Researcher: The target is isoform 3 of Centromere protein S, or possibly one domain of it: MEEEAETEEQQRFSYQQRLKAAVHYTVGCLCEEVALDKEMQFSKQTIAAISELTFRQCENFAKDLEMFASICRKRQE

The starting binder is an antibody Fv: VH: QVQLVQSGAEVKKPGASVKVSCKASGYTIGYYDHNWMRQAPGQGLEWMGWIEIEEGEITYADKFQGRVTFTLDTSISTAYMELSRLRSDDTAVYYCARMKGFQNILEYWGQGTLVTVSS VL: DVVMTQSPLSLPVTLGQPASISCRSSQSLLDSYGLLRLHWYLQKPGQSPQLLIYLASNRYSGVPDRFSGSGSGTDFTLKISRVEAEDVGVYYCMQAVQTPFTFGQGTKLEIK

Predicted structure:
């Protein structure tokens, strides 16, 4: 047990970083597939914008699901 | 299947030039940034510069500015690096690599080209 | 230029034991989207470098889960939970936040 354990804050930050990186990488791959299929190019700025919007929408959706779950629990009481 | 195949080893004298080719297959070469690196014998990796897909912008590392030229021939799916006024300390293995543009990740590398500059 | 410093430069390891490689940058590698532009490459003997970890902590396709990356800002670590013979080679960290892109000096991992 000599390995330094990450704090809870460091673990949360690392997890968010991995999720964001995975979304950006995946969106980049999808854009490349679409570009090949449609014989077009996406600019780096466009891919970045799509990736950021995708990540933010996934975050917002998760927050909305948590809110709905909380409301449903209160009403069933 | 993405692949980068580089030209064969070269032996040059000081003052000469060398042009290394990097032939791409499995993708459209003009849709990706291409980078050049080198590695002197027993030493680490050194970035020489890149060609970016947006407006064909080229950046050379300052150390090579004025001696190196990158070109891209999309008709034969080949990238080129030409280094002039060679010196003995330019002896190295030269690599091309395809970069995943936005994230600047060197995802696929050529096999390397040994350039030996002997006095 | 962003200076990348690796330690150790030589890392002899017993098969099956863990290994840890440190990489430090002279400035933050956090980009404007909040991504850490630090990548790890492995160069096996006689081969070209191959991508191992991208964006500090994400394993590239086909990379075994015994490899992990972590870090923040300027301090990064690559860990191998159990070293295997195929892990022999030189490990490089690379910053990709600004040109000229720069590599650490390399860490040579050997089986002792």
């Amino acid at each position: 047990m000599e390995e330094e354990a990450e704090t809870e804050e460091q673990q949360r930050f690392s997890y968010q970083q991995r999720l964001k990186a995975a979304v950006h990488y995946t969106v980049g791959c999808l854009c490349e597939e679409v570009a090949l299929d449609k014989e077009m190019q996406f600019s780096k700025q466009t891919i970045a914008a799509i990736s950021e919007l995708t990540f933010r929408q996934c975050e917002n959706f998760a927050k909305d699901l948590e809110m709905f779950a909380s409301i449903c629990r209160k009403r069933q009481e | 299947q993405v692949q980068l195949v580089q030209s064969g080893a070269e032996v040059k004298k000081p003052g000469a030039s060398v042009k290394v080719s990097c032939k791409a297959s499995g993708y459209t070469i003009g849709y990706y940034d291409h980078n050049w690196m080198r590695q002197a014998p027993g030493q680490g990796l050194e970035w020489m510069g890149w060609i970016e897909i947006e407006e064909g912008e080229i950046t050379y590392a300052d150390k090579f500015q004025g001696r190196v030229t990158f070109t891209l021939d999309t008709s034969i799916s080949t990238a080129y690096m030409e280094l002039s006024r060679l010196r003995s300390d330019d002896t190295a293995v030269y690599y091309c690599a395809r970069m995943k543009g936005f994230q600047n990740i060197l995802e696929y590398w050529g096999q390397g080209t040994l350039v030996t500059v002997s006095s | 230029d962003v200076v990348m410093t690796q330690s150790p430069l030589s890392l002899p390891v017993t098969l099956g034991q863990p290994a840890s490689i440190s990489c430090r940058s002279s400035q933050s590698l956090l980009d404007s989207y909040g991504l850490l532009r630090l990548h790890w490459y492995l160069q096996k003997p006689g081969q070209s470098p191959q991508l191992l970890i991208y964006l500090a902590s994400n394993r590239y396709s086909g990379v075994p889960d015994r490899f992990s990356g972590s870090g923040s800002g300027t301090d990064f670590t690559l860990k191998i939970s159990r070293v295997e013979a195929e892990d022999v080679g030189v490990y490089y960290c690379m910053q990709a936040v600004q040109t000229p892109f720069t590599f650490g000096q390399g860490t040579k991992l050997e089986i002792k």

How does it sit on the target?

Modeller: All structures and binding outcomes here are computed predictions, not measurements. H: and L: mark the binder's heavy and light chains, each numbered sequentially, and residues without a prefix belong to the target.

The site is mostly helical. H:Asp33 and H:Glu52 form salt bridges with Lys44, and H:Lys100 forms one with Glu32. CDR-H3 lies against His24, Tyr25 and Ala48, while CDR-H1 reaches Leu36 and the loop residue Gln41. The light chain mainly covers the stretch from Gln17 to Tyr25. This design is our first template, the best design so far, against which a candidate is judged.

Researcher: What does tryptophan in place of H:Glu52 do?

Modeller: It scores far below the template. The glutamate in CDR-H2 pairs with Lys44, and with tryptophan there is no reliable binding pose. A bulky, neutral ring probably suits this spot beside a positive charge poorly.

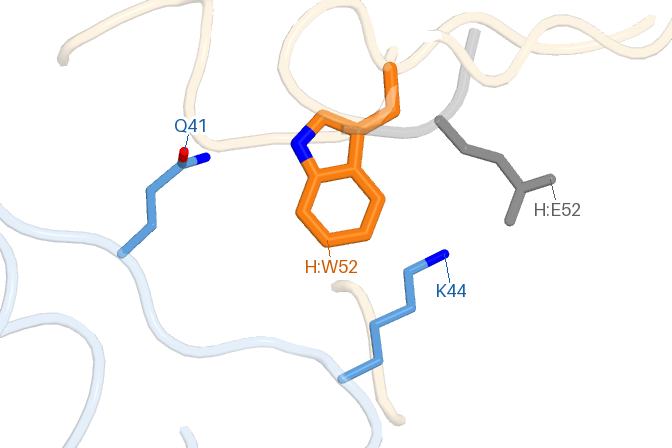
Tryptophan in place of H:Glu52, overlaid on the template's pose, with the old side chain gray, the new one orange and target residues Gln41 and Lys44 blue. Throughout, dashed lines are the polar contacts of just the one model drawn; the text follows the consensus of the predictions, so the two can differ.

Researcher: And glutamate in place of L:Ser57?

Modeller: That is predicted to be harmless, with no real gain. The serine in CDR-L2 rests against Arg18. Glutamate keeps that contact and adds a salt bridge to Arg18 and a hydrogen bond to Ser14. The cost of taking charged groups out of water may offset these bonds. The template keeps serine.

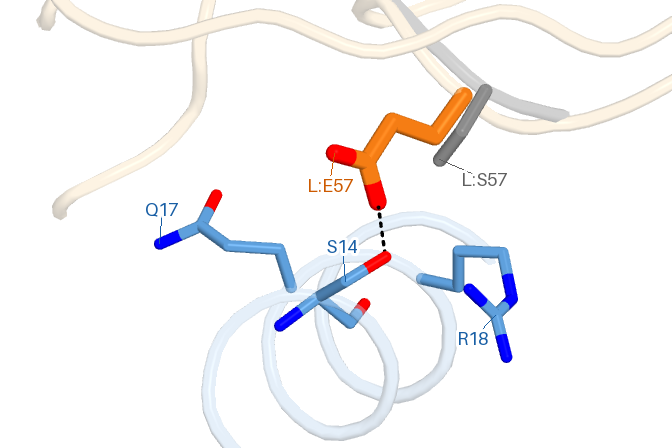
Glutamate in place of L:Ser57, with Ser14, Gln17 and Arg18.

Researcher: What about phenylalanine in place of H:Tyr32?

Modeller: The candidate is a far poorer predicted binder. This CDR-H1 tyrosine lies against the target's Glu32, and without its hydroxyl the antibody cannot be placed with confidence. That suggests a polar role for the hydroxyl, though the contacts show no hydrogen bond to explain so large a drop.

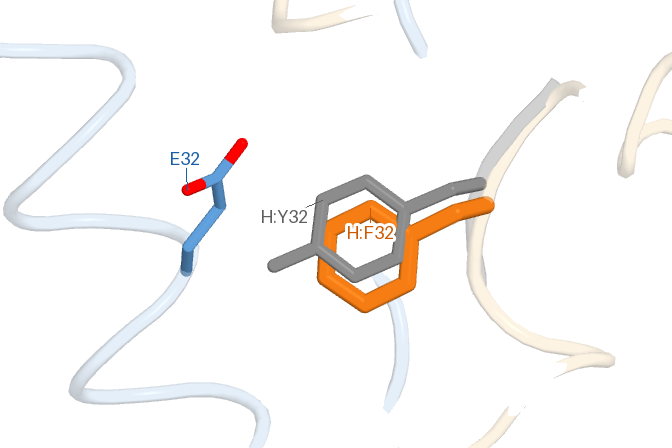
Phenylalanine in place of H:Tyr32, overlaid on the template's pose beside Glu32.

Researcher: One residue earlier, how does asparagine in place of H:Tyr31 fare?

Modeller: It scores about level with the template. Tyrosine leans on Leu36, whereas the smaller asparagine only grazes Gln41. The ring's contact with Leu36 appears to be worth little.

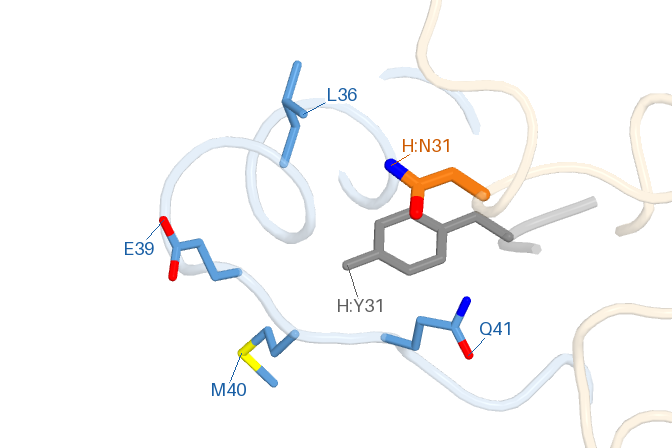
Asparagine in place of H:Tyr31, with Leu36, Glu39, Met40 and Gln41.

Researcher: And phenylalanine in place of H:Tyr31?

Modeller: Again the score hardly moves. The ring now sits against Gln41 instead of Leu36. Neither the tyrosine's hydroxyl nor its exact resting place seems important, and the starting design remains the template.

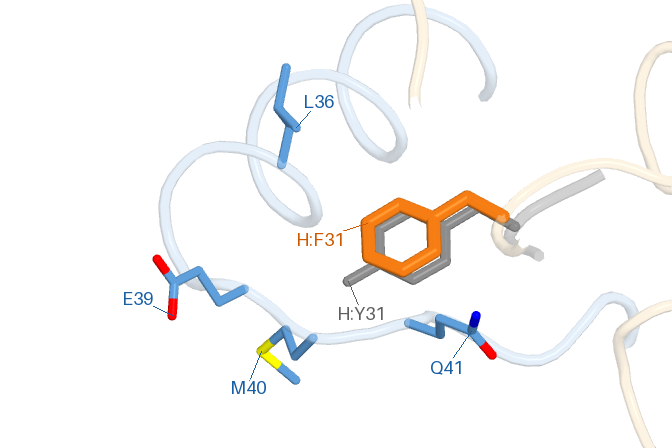
Phenylalanine in place of H:Tyr31, near Leu36, Met40 and Gln41.

Researcher: What comes of aspartate in place of H:Glu52 together with tyrosine in place of L:Arg37?

Modeller: The pair is superior by the score, and both mutations enter the template. Aspartate keeps the Lys44 salt bridge on a shorter side chain. Position L:37, in CDR-L1, has no steady target contact before or after. Meanwhile H:Phe102 moves from His24 and Ala48 to Gly28 and Glu32. The loops may be settling differently, but neither mutation can be credited alone.

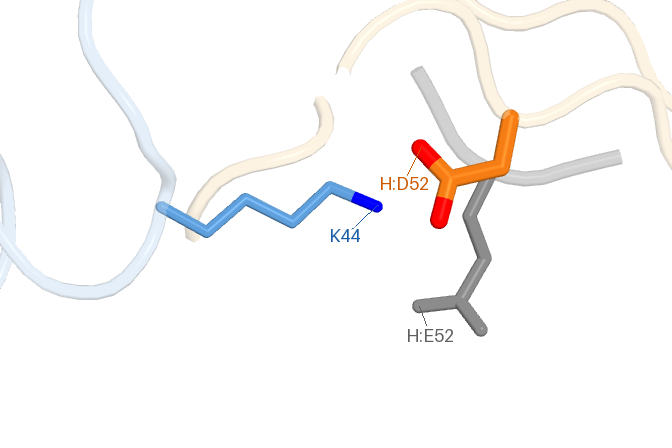
Aspartate in place of H:Glu52, with Lys44.

Researcher: How about glutamine in place of L:Tyr33?

Modeller: It is predicted to be harmful. This CDR-L1 tyrosine touches His24, Ala48 and the target's Glu52, and glutamine retains only the backbone hydrogen bond to Lys20. Elsewhere H:Phe102 leaves Gly28 and Glu32, while L:Leu36 meets Gln17. With several contacts shifting, the decline need not come from the missing ring itself.

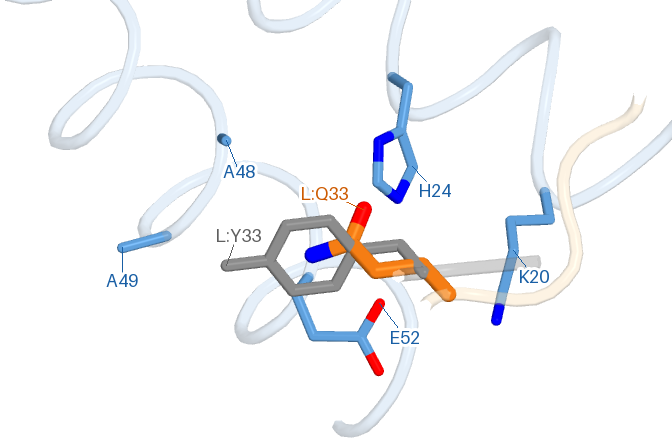
Glutamine in place of L:Tyr33, with Lys20, His24, Ala48 and Glu52.

Researcher: What does lysine in place of H:Glu57 change?

Modeller: Very little by the score. Neither side chain at this CDR-H2 position makes lasting contact with the target, which probably explains why reversing the charge is tolerated. The hydrogen bond from H:Glu107 to Tyr25 disappears at no evident cost. The mutation is not kept.

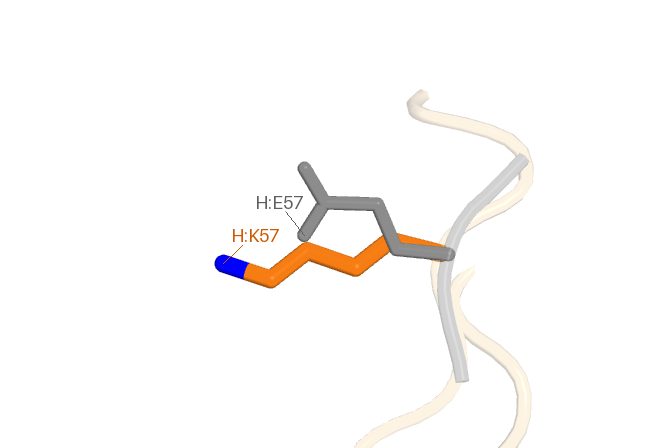
Lysine in place of H:Glu57, with no target residue near enough to draw.

Researcher: And tryptophan in place of H:Asp52?

Modeller: That candidate is far inferior by the score. The acid that pairs with Lys44 is gone, and no dependable pose emerges. Tryptophan has now fared badly here in two backgrounds, although lost charge and added bulk cannot be told apart.

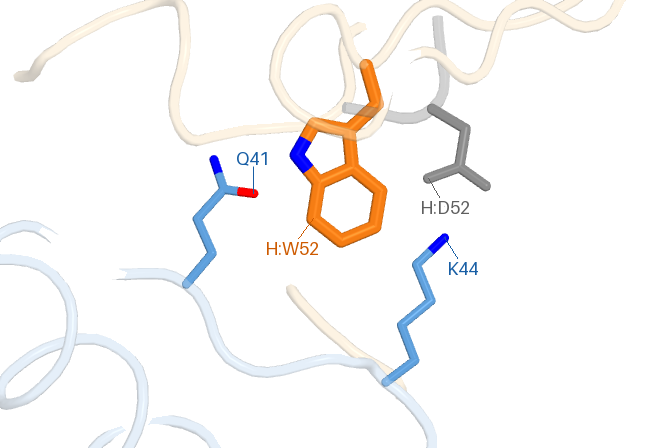
Tryptophan in place of H:Asp52, overlaid on the template's pose with Gln41 and Lys44.

Researcher: What about arginine in place of H:Tyr31?

Modeller: It gives a better predicted binder, which becomes the template. Arginine preserves the contact with Leu36 and adds hydrogen bonds to the backbones of Ala35 and Met40. It also bonds to Gln41, through both backbone and side chain. Its long stem can lie along the leucine while its guanidinium group donates hydrogen bonds where the helix gives way to a loop. That reach plausibly sets it apart from tyrosine, asparagine and phenylalanine.

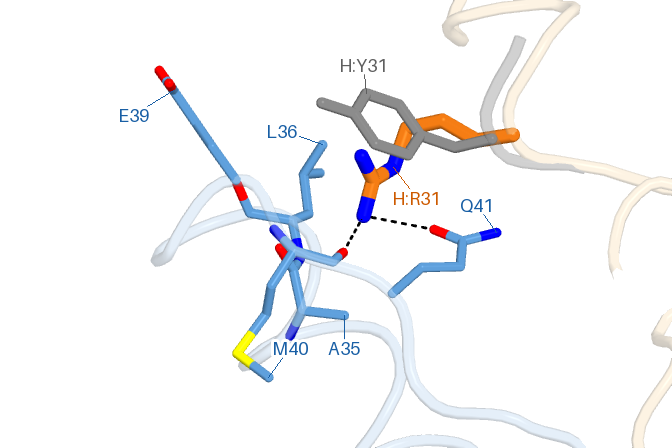
Arginine in place of H:Tyr31, with Ala35, Leu36, Met40 and Gln41.

Researcher: How does serine in place of L:Tyr33 do?

Modeller: It scores on a par with the template, which keeps tyrosine. Like glutamine, serine holds the backbone bond to Lys20 and gives up His24, Ala48 and Glu52. So the ring looks dispensable, at least in this template, and the local contacts do not explain why the two replacements differ.

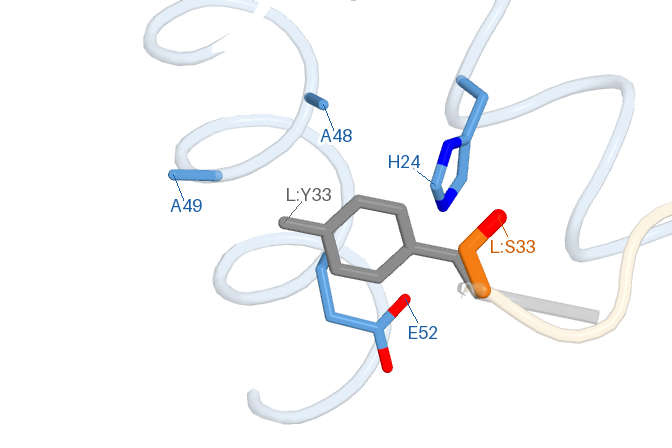
Serine in place of L:Tyr33, with His24, Ala48, Ala49 and Glu52.

Researcher: In CDR-H3, what about serine in place of H:Gln103?

Modeller: The predicted effect is neutral, and glutamine stays. In the template it lies against Tyr25, while serine merely brushes His24. H:Phe102 gains a backbone hydrogen bond to His24 as L:Tyr33 loses touch with that residue, so small gains and losses may cancel.

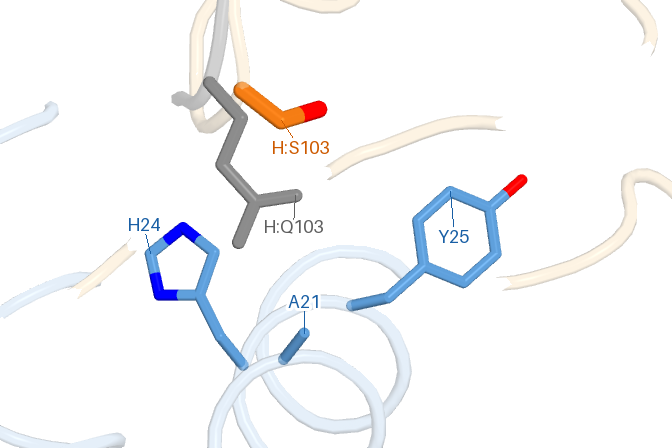
Serine in place of H:Gln103, with Ala21, His24 and Tyr25.

Researcher: What happens with lysine in place of H:Arg31 plus phenylalanine in place of H:Tyr32?

Modeller: Together they score below the template. Lysine loses arginine's hydrogen bonds and only skims Leu36 and Met40. At H:32, either ring makes just marginal contact with Glu32. The visible loss is at H:31, but the phenylalanine was damaging by itself earlier, so this candidate cannot apportion the blame.

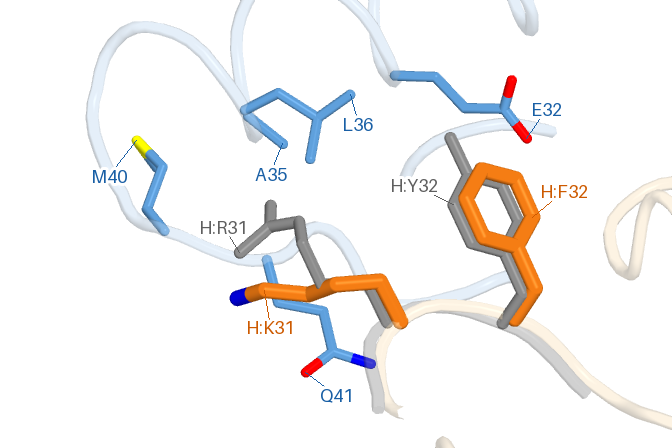
Lysine in place of H:Arg31 and phenylalanine in place of H:Tyr32, with Glu32, Ala35, Leu36, Met40 and Gln41.

Researcher: And proline in place of L:Leu55?

Modeller: It is predicted to be very harmful. The leucine in CDR-L2 covers Ala21, a small nonpolar patch on the helix, and the proline candidate has no convincing pose. Proline both shortens the side chain's reach and restricts the backbone, so it may also distort the loop.

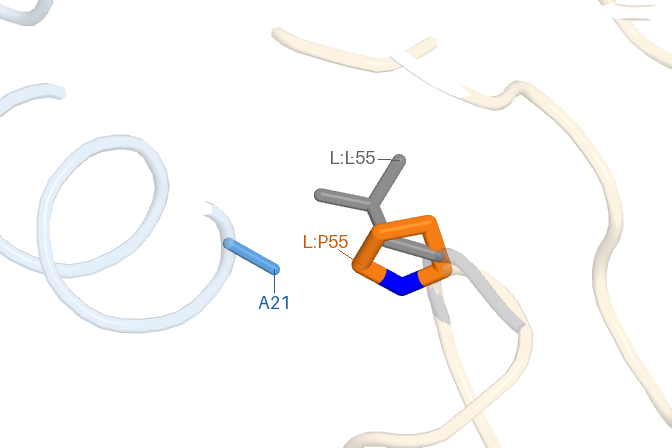
Proline in place of L:Leu55, overlaid on the template's pose beside Ala21.

Researcher: How about tyrosine in place of H:Asp52 along with tyrosine in place of L:Gly34?

Modeller: This candidate scores far below the template. H:Tyr52 scarcely reaches Lys44, the salt bridges from both H:52 and H:Asp33 vanish, and H:Arg31 loses its bonds to Gln41. In CDR-L1, L:Tyr34 makes a backbone hydrogen bond to Gln17, which glycine hardly touched, and CDR-H3 gains bonds to Lys44 and His24. These do not compensate. Losing the acid fits the tryptophan results, though the light-chain mutation may contribute.

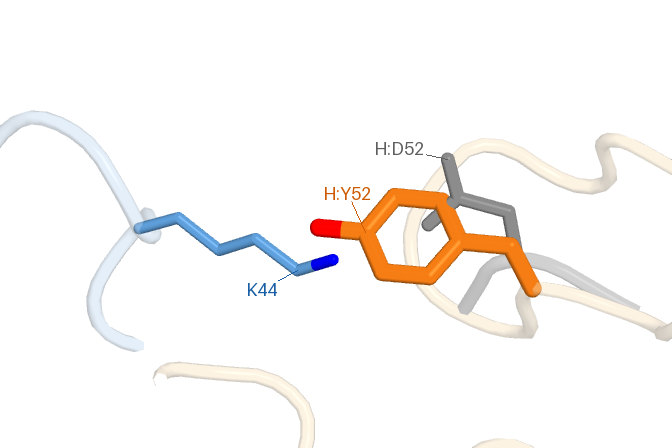
Tyrosine in place of H:Asp52, with Lys44.

Researcher: What does histidine in place of H:Phe102 do?

Modeller: It is about equal by the score and is not carried forward. Phenylalanine spreads over Tyr25, Gly28, Glu32 and Ile47. Histidine keeps Ile47, meets Lys44 and hydrogen bonds to the backbone of His24. A more polar ring apparently can trade some packing for a bond here.

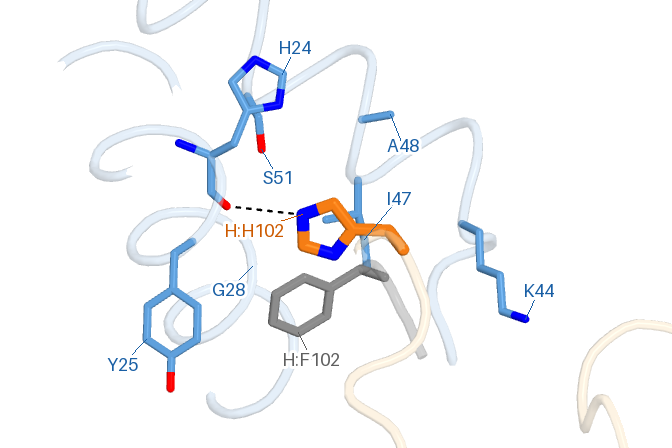
Histidine in place of H:Phe102, with His24, Tyr25, Gly28, Lys44 and Ile47.

Researcher: And lysine in place of H:Arg31 on its own?

Modeller: That makes a poorer predicted binder. Lysine still rests on Leu36 but forms none of the hydrogen bonds to Ala35, Met40 or Gln41. Positive charge alone thus seems insufficient, and arginine's broad, flat array of donors is the likely advantage.

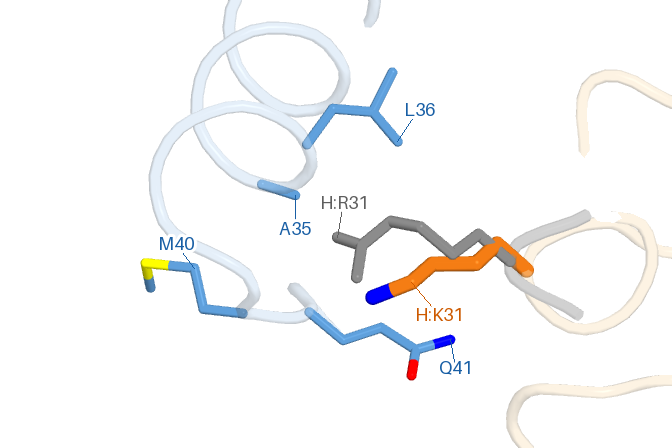
Lysine in place of H:Arg31, with Ala35, Leu36, Met40 and Gln41.

Researcher: What about isoleucine in place of H:Gln103?

Modeller: It is predicted to be helpful and joins the template. Glutamine lies against Tyr25 alone, whereas isoleucine fits against both His24 and Tyr25, although H:Ile105 loses its own contact with Tyr25. A branched hydrophobic side chain probably covers these two rings better than polar glutamine or small serine.

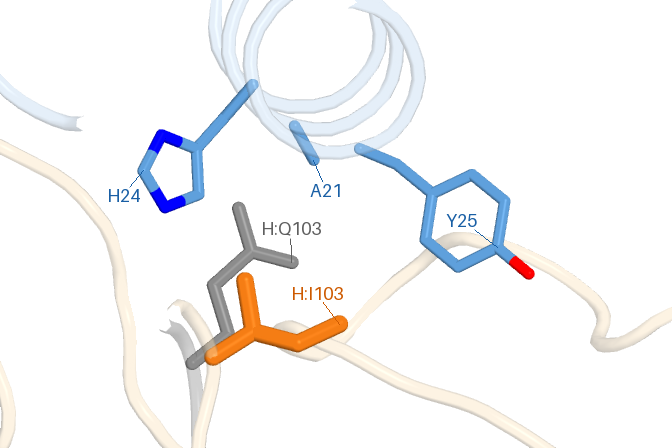
Isoleucine in place of H:Gln103, with Ala21, His24 and Tyr25.

Researcher: Which design is best overall?

Modeller: The one with that isoleucine: VH: QVQLVQSGAEVKKPGASVKVSCKASGYTIGRYDHNWMRQAPGQGLEWMGWIDIEEGEITYADKFQGRVTFTLDTSISTAYMELSRLRSDDTAVYYCARMKGFINILEYWGQGTLVTVSS VL: DVVMTQSPLSLPVTLGQPASISCRSSQSLLDSYGLLYLHWYLQKPGQSPQLLIYLASNRYSGVPDRFSGSGSGTDFTLKISRVEAEDVGVYYCMQAVQTPFTFGQGTKLEIK

It carries arginine in place of H:Tyr31, aspartate in place of H:Glu52, isoleucine in place of H:Gln103 and tyrosine in place of L:Arg37. It scores far above the starting design, and its interface is predicted with moderate confidence.

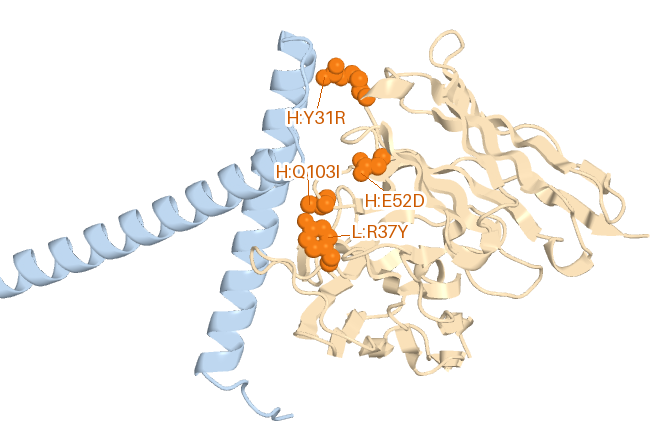
The whole final complex, with the target pale blue, the binder pale orange and the side chains that differ from the start as orange spheres.

Researcher: So what does this target want from a binder?

Modeller: The predictions favor acids around Lys44, supplied by H:Asp33 and H:Asp52, though aspartate's edge over glutamate at H:52 is seen only alongside L:Tyr37. They favor arginine at H:31 to bond with the backbones of Ala35 and Met40, and a branched hydrophobic residue at H:103 against His24 and Tyr25. Next to it, either phenylalanine or histidine serves at H:102. H:Lys100 pairs with Glu32, and L:Leu35 and L:Leu55 cover Ala21.

They disfavor large aromatics at H:52, lysine for arginine at H:31, proline at L:55 and phenylalanine at H:32. Glutamine at L:33 is also best avoided, although serine is tolerated there. An extra salt bridge from L:57 to Arg18 brings no predicted gain, so added contacts alone are a poor guide to a better design.